# Designing an antibody Fv against an XRE family regulator

A single histidine provides the only aromatic ring in this binding site, which is otherwise rich in arginines and polar side chains. The target is an XRE family transcriptional regulator from the Terrabacteria group, possibly just one domain of it, and the binder is an antibody Fv. Computation, not experiment, supplies the structures and decides whether each edit helps binding, hurts it or leaves it alone.

Target sequence: MNRFGEKLRMLRNQRGLTLRQLGGMLEVDHSYVARLEKGEKMPNVAMVLKISQIFDVSTDVLIKDELEVDDGAAKNY

Starting Fv: VH: QVQLQESGPGLVAPSQSLSITCTVSGFSLTSYGVNWVRQPPGKGLEWLGMIWGNGRTEYNSALKSRLSISKDNSKSQVFLKMNSLHTDDTARYYCARGNGDAFDYWGQGTTVTVSS VL: DIVLTQSPASLSASVGETVTITCRASGNIYKDLAWYQQKQGKSPQLLVYYADNLADGVPSRFSGSGSGTQYSLKINSLQPDDFGSYYCQHIDTPITFGGGTKLEIK

Numbering runs sequentially along each chain rather than following an antibody scheme, and binder residues are marked VH or VL. At the start, VL Y30 and VL Y50 touch the histidine, target H30. VH D101 pairs with target R9 and R12, while VL D32 and VL D92 pair with target R20. Each mutant is made from, and compared with, the best design so far, called the reference.

## 1. VH G53->N

VH G53->N, in CDR-H2, ranks better and becomes the reference. The glycine has no steady contact, and the asparagine only grazes target Q14 and R15. Elsewhere, VL Y30 loses its backbone hydrogen bond to target H30. A small polar side chain may suit this polar edge, but the contacts do not really explain the gain.

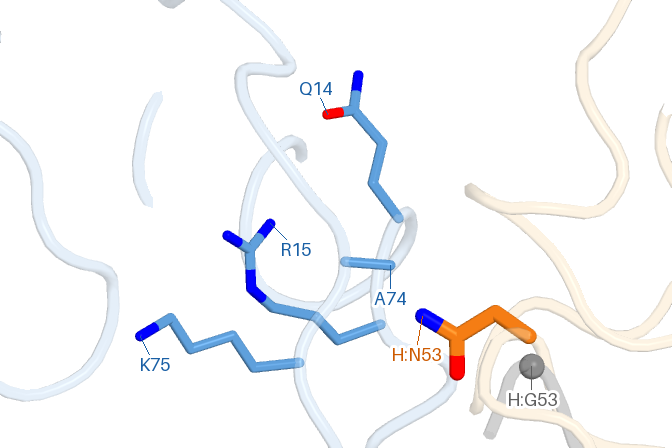
VH G53->N near target Q14 and R15, with the old side chain in gray, the new one in orange and target residues in blue. Here and below, any dashes link polar atoms that lie close in one sampled model; some don't hold up in repeat predictions, and the text doesn't count them.

## 2. VL Y50->F

VL Y50->F, in CDR-L2, is predicted to be very harmful, so the tyrosine stays. In the reference, its ring rests against target L19 and A34, and it hydrogen-bonds to target H30. The mutant cannot be placed reliably on the target. Since phenylalanine lacks only the hydroxyl, the bond to the histidine is probably an important anchor.

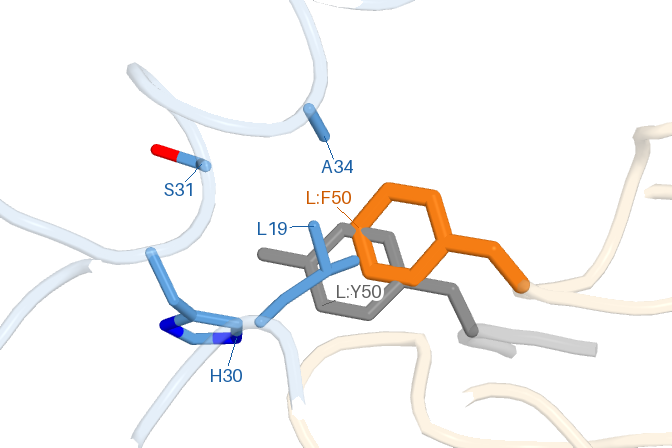
VL Y50->F beside target L19, H30, S31 and A34.

## 3. VH Y32->W, VH G100->R and VL Y49->G

Together, VH Y32->W, VH G100->R and VL Y49->G rank far worse, and the mutant is dropped. In the reference, VH Y32 in CDR-H1 touches target Q14, and VH G100 in CDR-H3 skims target R12, G16, L17 and T18. The framework residue VL Y49 lies against target R9 and hydrogen-bonds to it.

No trustworthy complex emerges. An arginine could be crowded and repelled near target R12, and glycine removes the ring beside target R9, but the blame cannot be assigned to one edit.

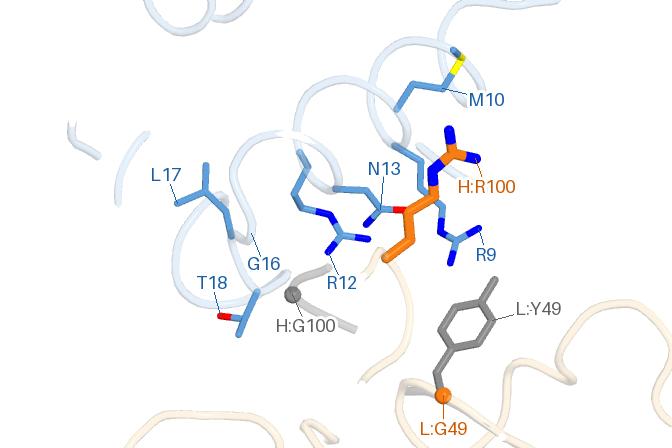
VH G100->R and VL Y49->G laid onto the reference pose, near target R9, R12, N13 and G16 to T18.

## 4. VL Y30->A and VL Y49->L

Combining VL Y30->A with VL Y49->L is expected to reduce affinity sharply, and neither is kept. VL Y30, in CDR-L1, normally contacts target R20 and H30, while VL Y49 holds target R9. The mutant's binding geometry is uncertain. Losing two broad rings beside arginines is a plausible cause, though their separate costs are unknown.

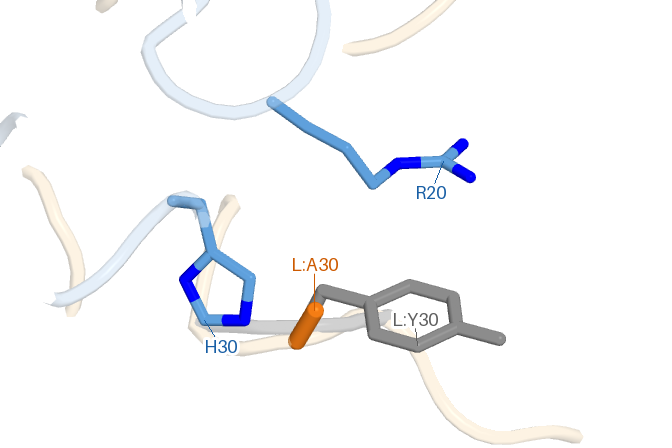
VL Y30->A overlaid on the reference pose, with target R20 and H30.

## 5. VH Y32->W and VH W52->Y

VH Y32->W with VH W52->Y is predicted to strengthen binding greatly, and both edits enter the reference. Where VH Y32 meets only target Q14, the tryptophan spreads across target M10, N13, Q14 and G72 and hydrogen-bonds to the backbone of target D71. Neighbouring VH S31 also gains contact with target G72.

In CDR-H2, either ring at VH position 52 sits against target G16. The contacts therefore suggest that the new indole, with its larger face and NH donor, matters more, although this pair alone cannot establish that.

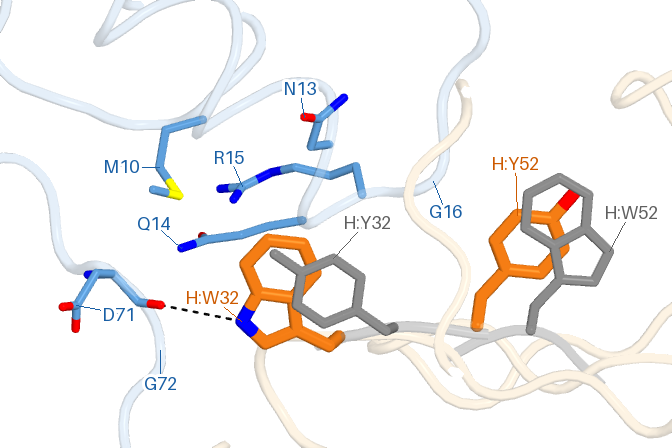
VH Y32->W and VH W52->Y with target M10, N13, Q14, G16, D71 and G72.

## 6. VH N99->T

The CDR-H3 edit VH N99->T is predicted to be helpful and is carried forward. Both residues lie against target N13. The backbone hydrogen bond from this position disappears, but the backbones of VH G100 and VH D101 now bond to target N13 instead. VH S31 loses touch with target G72. Threonine's branched side chain may favor a loop shape that presents the backbone better.

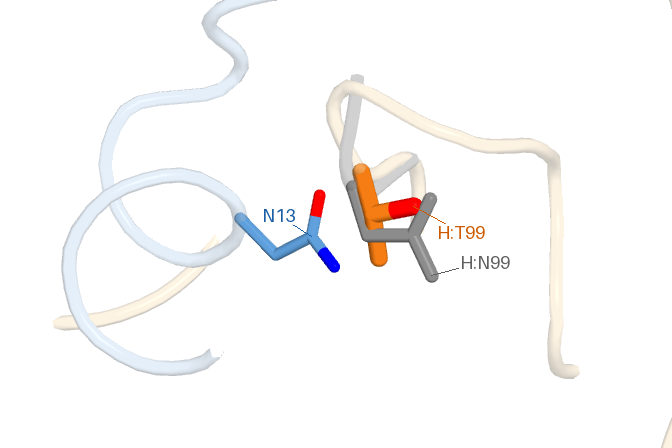
VH N99->T next to target N13.

## 7. VH G33->K

With VH G33->K in CDR-H1, the mutant ranks far worse and the reference stands. The glycine just brushes target Q14, whereas lysine reaches target G16 and hydrogen-bonds to its backbone. Meanwhile, VL N53 loses its hydrogen bond to target K38. The new contacts may be outweighed by the cost of fitting a long, positive side chain against an already basic surface.

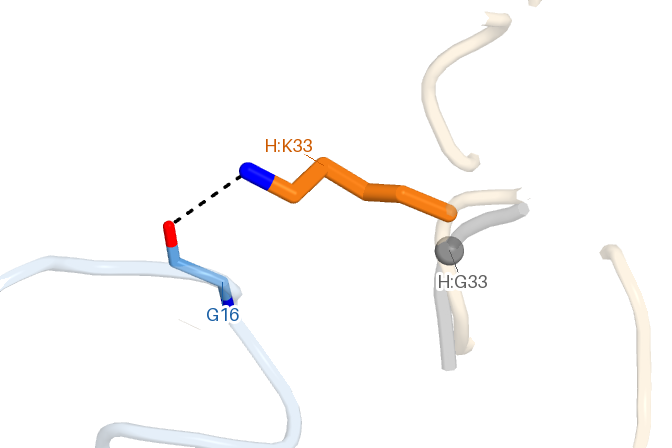
VH G33->K and target G16.

## 8. VL Y49->F

VL Y49->F is predicted to be harmless but no improvement, so the reference keeps tyrosine. Phenylalanine still lies against target R9 and gives up only the hydrogen bond. The ring seems to do the useful work here, in contrast to VL Y50 next door, where the same edit is very costly.

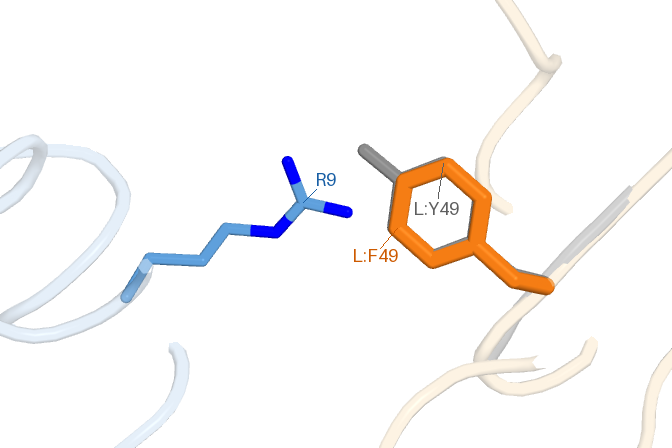
VL Y49->F alongside target R9.

## 9. VL D32->E and VL A55->E

Pairing VL D32->E with VL A55->E leaves the ranking about the same, and neither is adopted. In the current reference, VL D32 in CDR-L1 simply touches target T18. The longer glutamate adds a hydrogen bond to it, contacts target R20 and bonds to that arginine's backbone. VH Y52 also picks up contact with target G16.

VL position 55, in CDR-L2, has no steady contact either way. The added polar bonds may only repay the cost of displacing water.

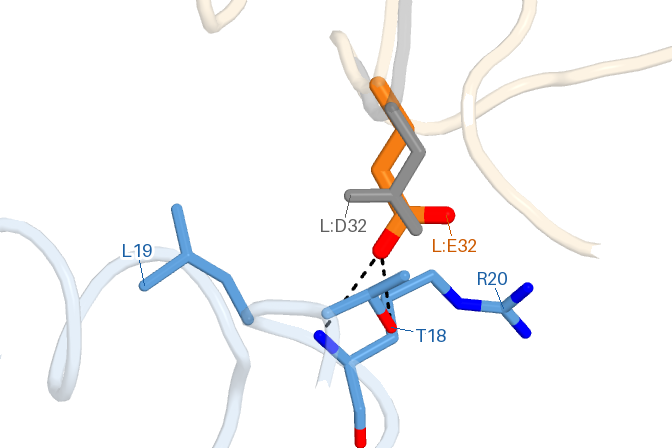
VL D32->E with target T18, L19 and R20.

## 10. VH W32->Y

The reversion VH W32->Y is predicted to weaken binding, so tryptophan remains. Tyrosine holds on to target N13 and Q14 but loses target M10 and the hydrogen bond to the backbone of target D71. Renewed contact between VH S31 and target G72 apparently does not compensate. This single edit supports a benefit from the tryptophan itself, probably through its longer reach.

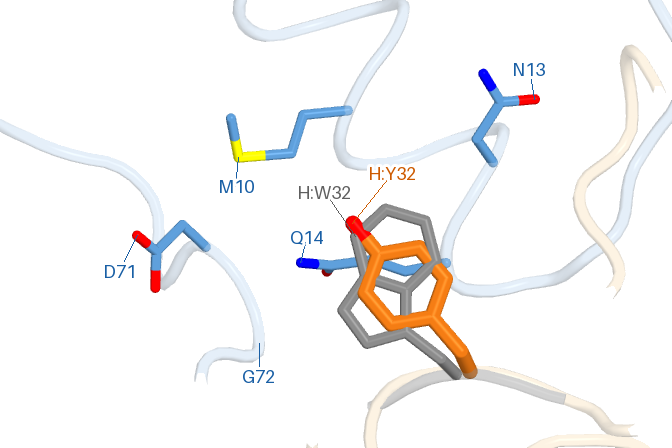
VH W32->Y among target M10, N13, Q14, D71 and G72.

## 11. VL I91->L

Little change in affinity is expected from VL I91->L in CDR-L3, and isoleucine is retained. Both isomers make only glancing contact with target T18, although neighbouring VL D92 loses its own contact with that residue. With so little of the side chain engaged, its branching seems unimportant.

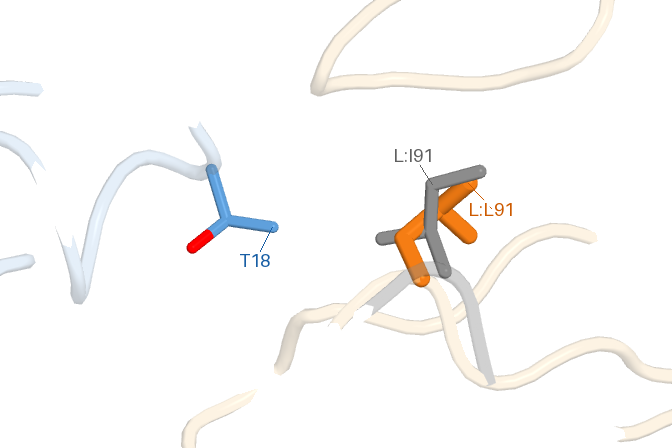
VL I91->L near target T18.

## 12. VH F27->V, VH G33->D and VL Y49->M

The combination of VH F27->V, VH G33->D and VL Y49->M is predicted to be very harmful and is discarded. In the reference, VH F27 in CDR-H1 lightly touches target G72 to A74, VH G33 grazes target Q14, and VL Y49 engages target R9.

The mutant has no dependable pose from which to read new contacts. Both charges have now fared badly at VH position 33, which may reflect limited room, but the loss of either aromatic ring could also be responsible here.

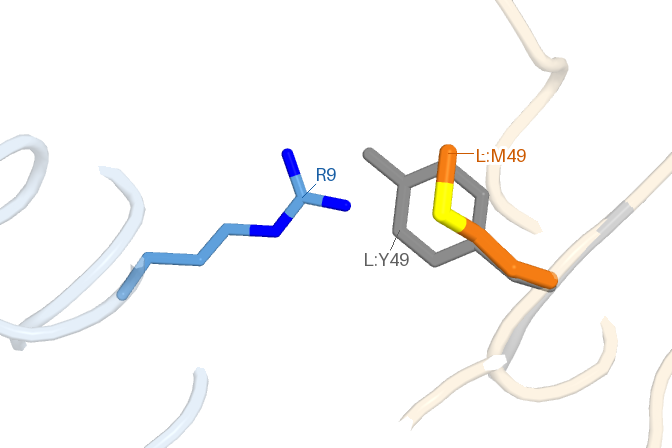
VL Y49->M placed on the reference pose beside target R9.

## 13. VH N53->W

VH N53->W ranks about level with the reference, which keeps its asparagine. Tryptophan replaces faint contacts with target Q14 and R15 by firmer packing against the arginine, and VH S31 touches target G72 again. This CDR-H2 position appears to have room for bulk without rewarding it.

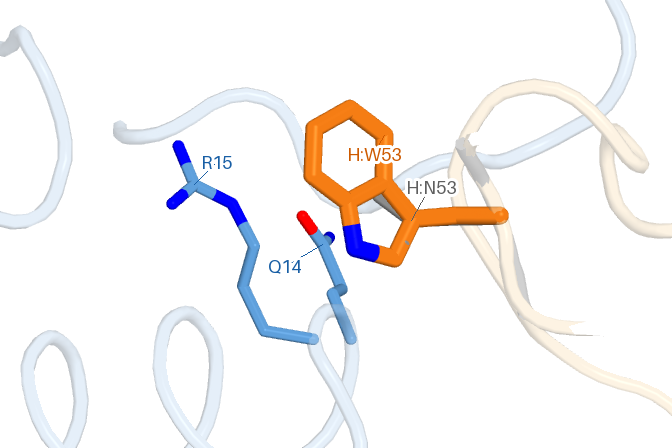
VH N53->W beside target Q14 and R15.

## 14. VL N53->S, VL D92->Y and VL T93->P

VL N53->S, VL D92->Y and VL T93->P are together expected to enhance affinity, and all three join the reference. In CDR-L2, serine gives up the hydrogen bond to target K38 and scarcely reaches it. In CDR-L3, tyrosine trades the aspartate's salt bridge to target R20 and hydrogen bond to target Q21 for packing across target T18, R20 and Q21. Proline brushes target T18 and Q21, where threonine has no steady contact.

Nearby, VL D32 leaves target T18 to form a salt bridge with target R20, and the backbone of VL I29 bonds to the same arginine. VH Y52 gains contact with target G16. Target R20 thus has both a ring and a countercharge, which may explain the gain, though no edit is tested alone.

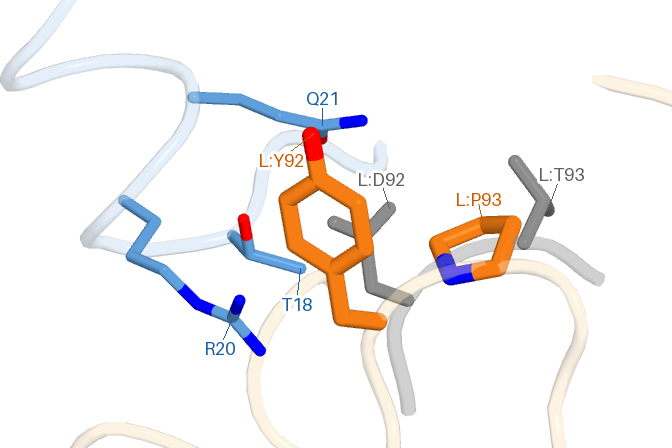
VL D92->Y and VL T93->P with target T18, R20 and Q21.

## 15. VH T99->H, VH D101->Q and VL S53->E

A mutant carrying VH T99->H, VH D101->Q and VL S53->E ranks far worse and is set aside. In the reference, VH D101 forms salt bridges with target R9 and R12 and hydrogen-bonds to target N13 through both backbone and side chain. VH T99 also touches target N13, while VL S53 is at the fringe of target K38.

The mutant settles into no convincing arrangement. Neutralizing the aspartate is the obvious suspect, but the bulkier histidine or the glutamate may contribute.

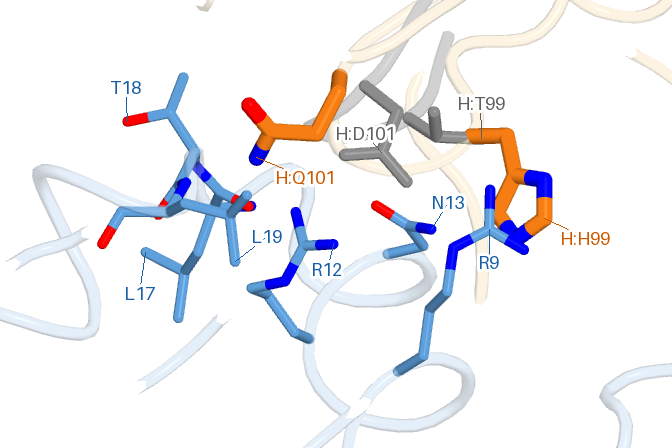
VH D101->Q and VH T99->H superimposed on the reference pose, around target R9, R12 and N13.

## 16. VH W32->Y and VL Y92->L

Much weaker binding is predicted for the pair VH W32->Y and VL Y92->L, so the reference is unchanged. These edits shrink the ring spanning target M10, N13, Q14 and G72 and remove the one covering target T18, R20 and Q21. Their new contacts cannot be modelled with confidence. The VH reversion is already unfavorable alone, and the larger drop suggests that leucine is also a poor substitute for a flat ring.

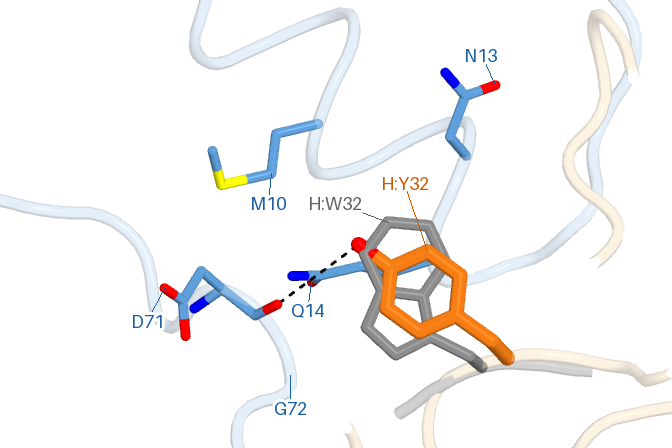
VH W32->Y shown with target M10, N13, Q14, D71 and G72.

## 17. VH N53->D, VH D101->W and VL H90->W

VH N53->D, VH D101->W and VL H90->W are expected to reduce affinity severely, and none is kept. In the reference, VH N53 is peripheral, near target Q14 and R15. By contrast, VH D101 ties together target R9, R12 and N13, and VL H90 in CDR-L3 hydrogen-bonds to target R20. No reliable complex is obtained. Two bulky indoles probably disrupt these polar networks, although the three effects cannot be separated.

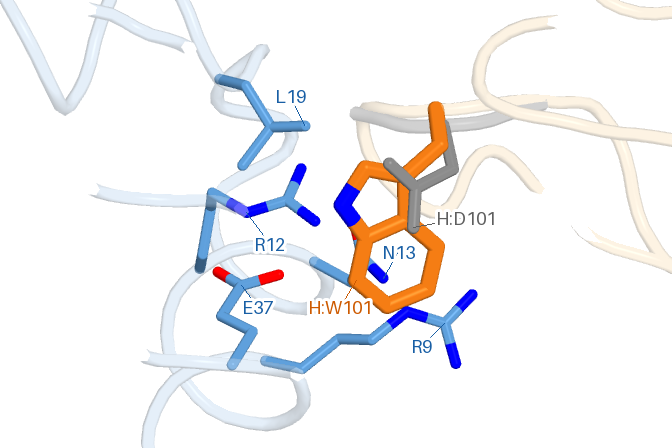
VH D101->W laid onto the reference pose, with target R9, R12, N13, L19 and E37.

## The resulting design and what the target wants

The best design overall is mutant 14, which ranks far better than the start and has a confidently predicted interface. It carries Y32->W, W52->Y, G53->N and N99->T in VH, and N53->S, D92->Y and T93->P in VL.

Final Fv: VH: QVQLQESGPGLVAPSQSLSITCTVSGFSLTSWGVNWVRQPPGKGLEWLGMIYNNGRTEYNSALKSRLSISKDNSKSQVFLKMNSLHTDDTARYYCARGTGDAFDYWGQGTTVTVSS VL: DIVLTQSPASLSASVGETVTITCRASGNIYKDLAWYQQKQGKSPQLLVYYADSLADGVPSRFSGSGSGTQYSLKINSLQPDDFGSYYCQHIYPPITFGGGTKLEIK

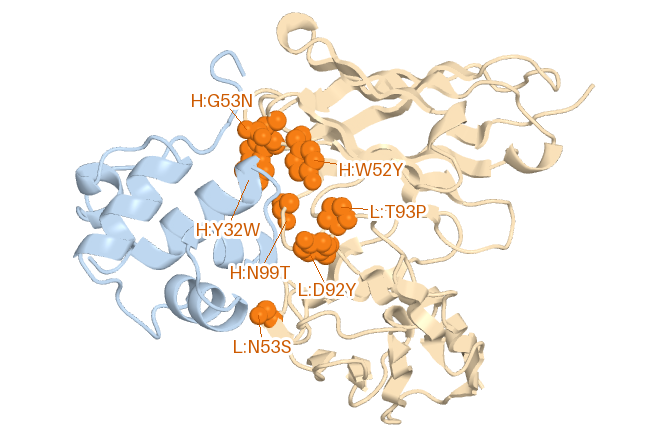
The whole final complex, with the target in pale blue, the binder in pale orange and side chains that differ from the start as orange spheres.

Along the target helix from R9 to Q14, the predictions favor an acid flanked by rings. VH D101 pairs with target R9 and R12, VH W32 bridges the helix and the loop at target D71 and G72, and either tyrosine or phenylalanine at VL position 49 covers target R9. Threonine is preferred to asparagine at VH position 99, with the adjacent backbone bonding to target N13.

On the other side of the site, the predictions favor tyrosine at VL position 50, complete with its hydroxyl for target H30. The best model surrounds target R20 with the rings of VL Y30 and VL Y92, the charge of VL D32 and hydrogen bonds from VL H90 and the VL I29 backbone.

The predictions argue most directly against phenylalanine at VL position 50, lysine in place of VH G33 and a return to tyrosine at VH position 32. Combined edits also caution, less conclusively, against replacing VH D101, enlarging VH G100 or VL H90, or removing the rings at VL positions 30, 49 and 92. Extra contact alone, as with tryptophan at VH position 53, need not improve predicted binding.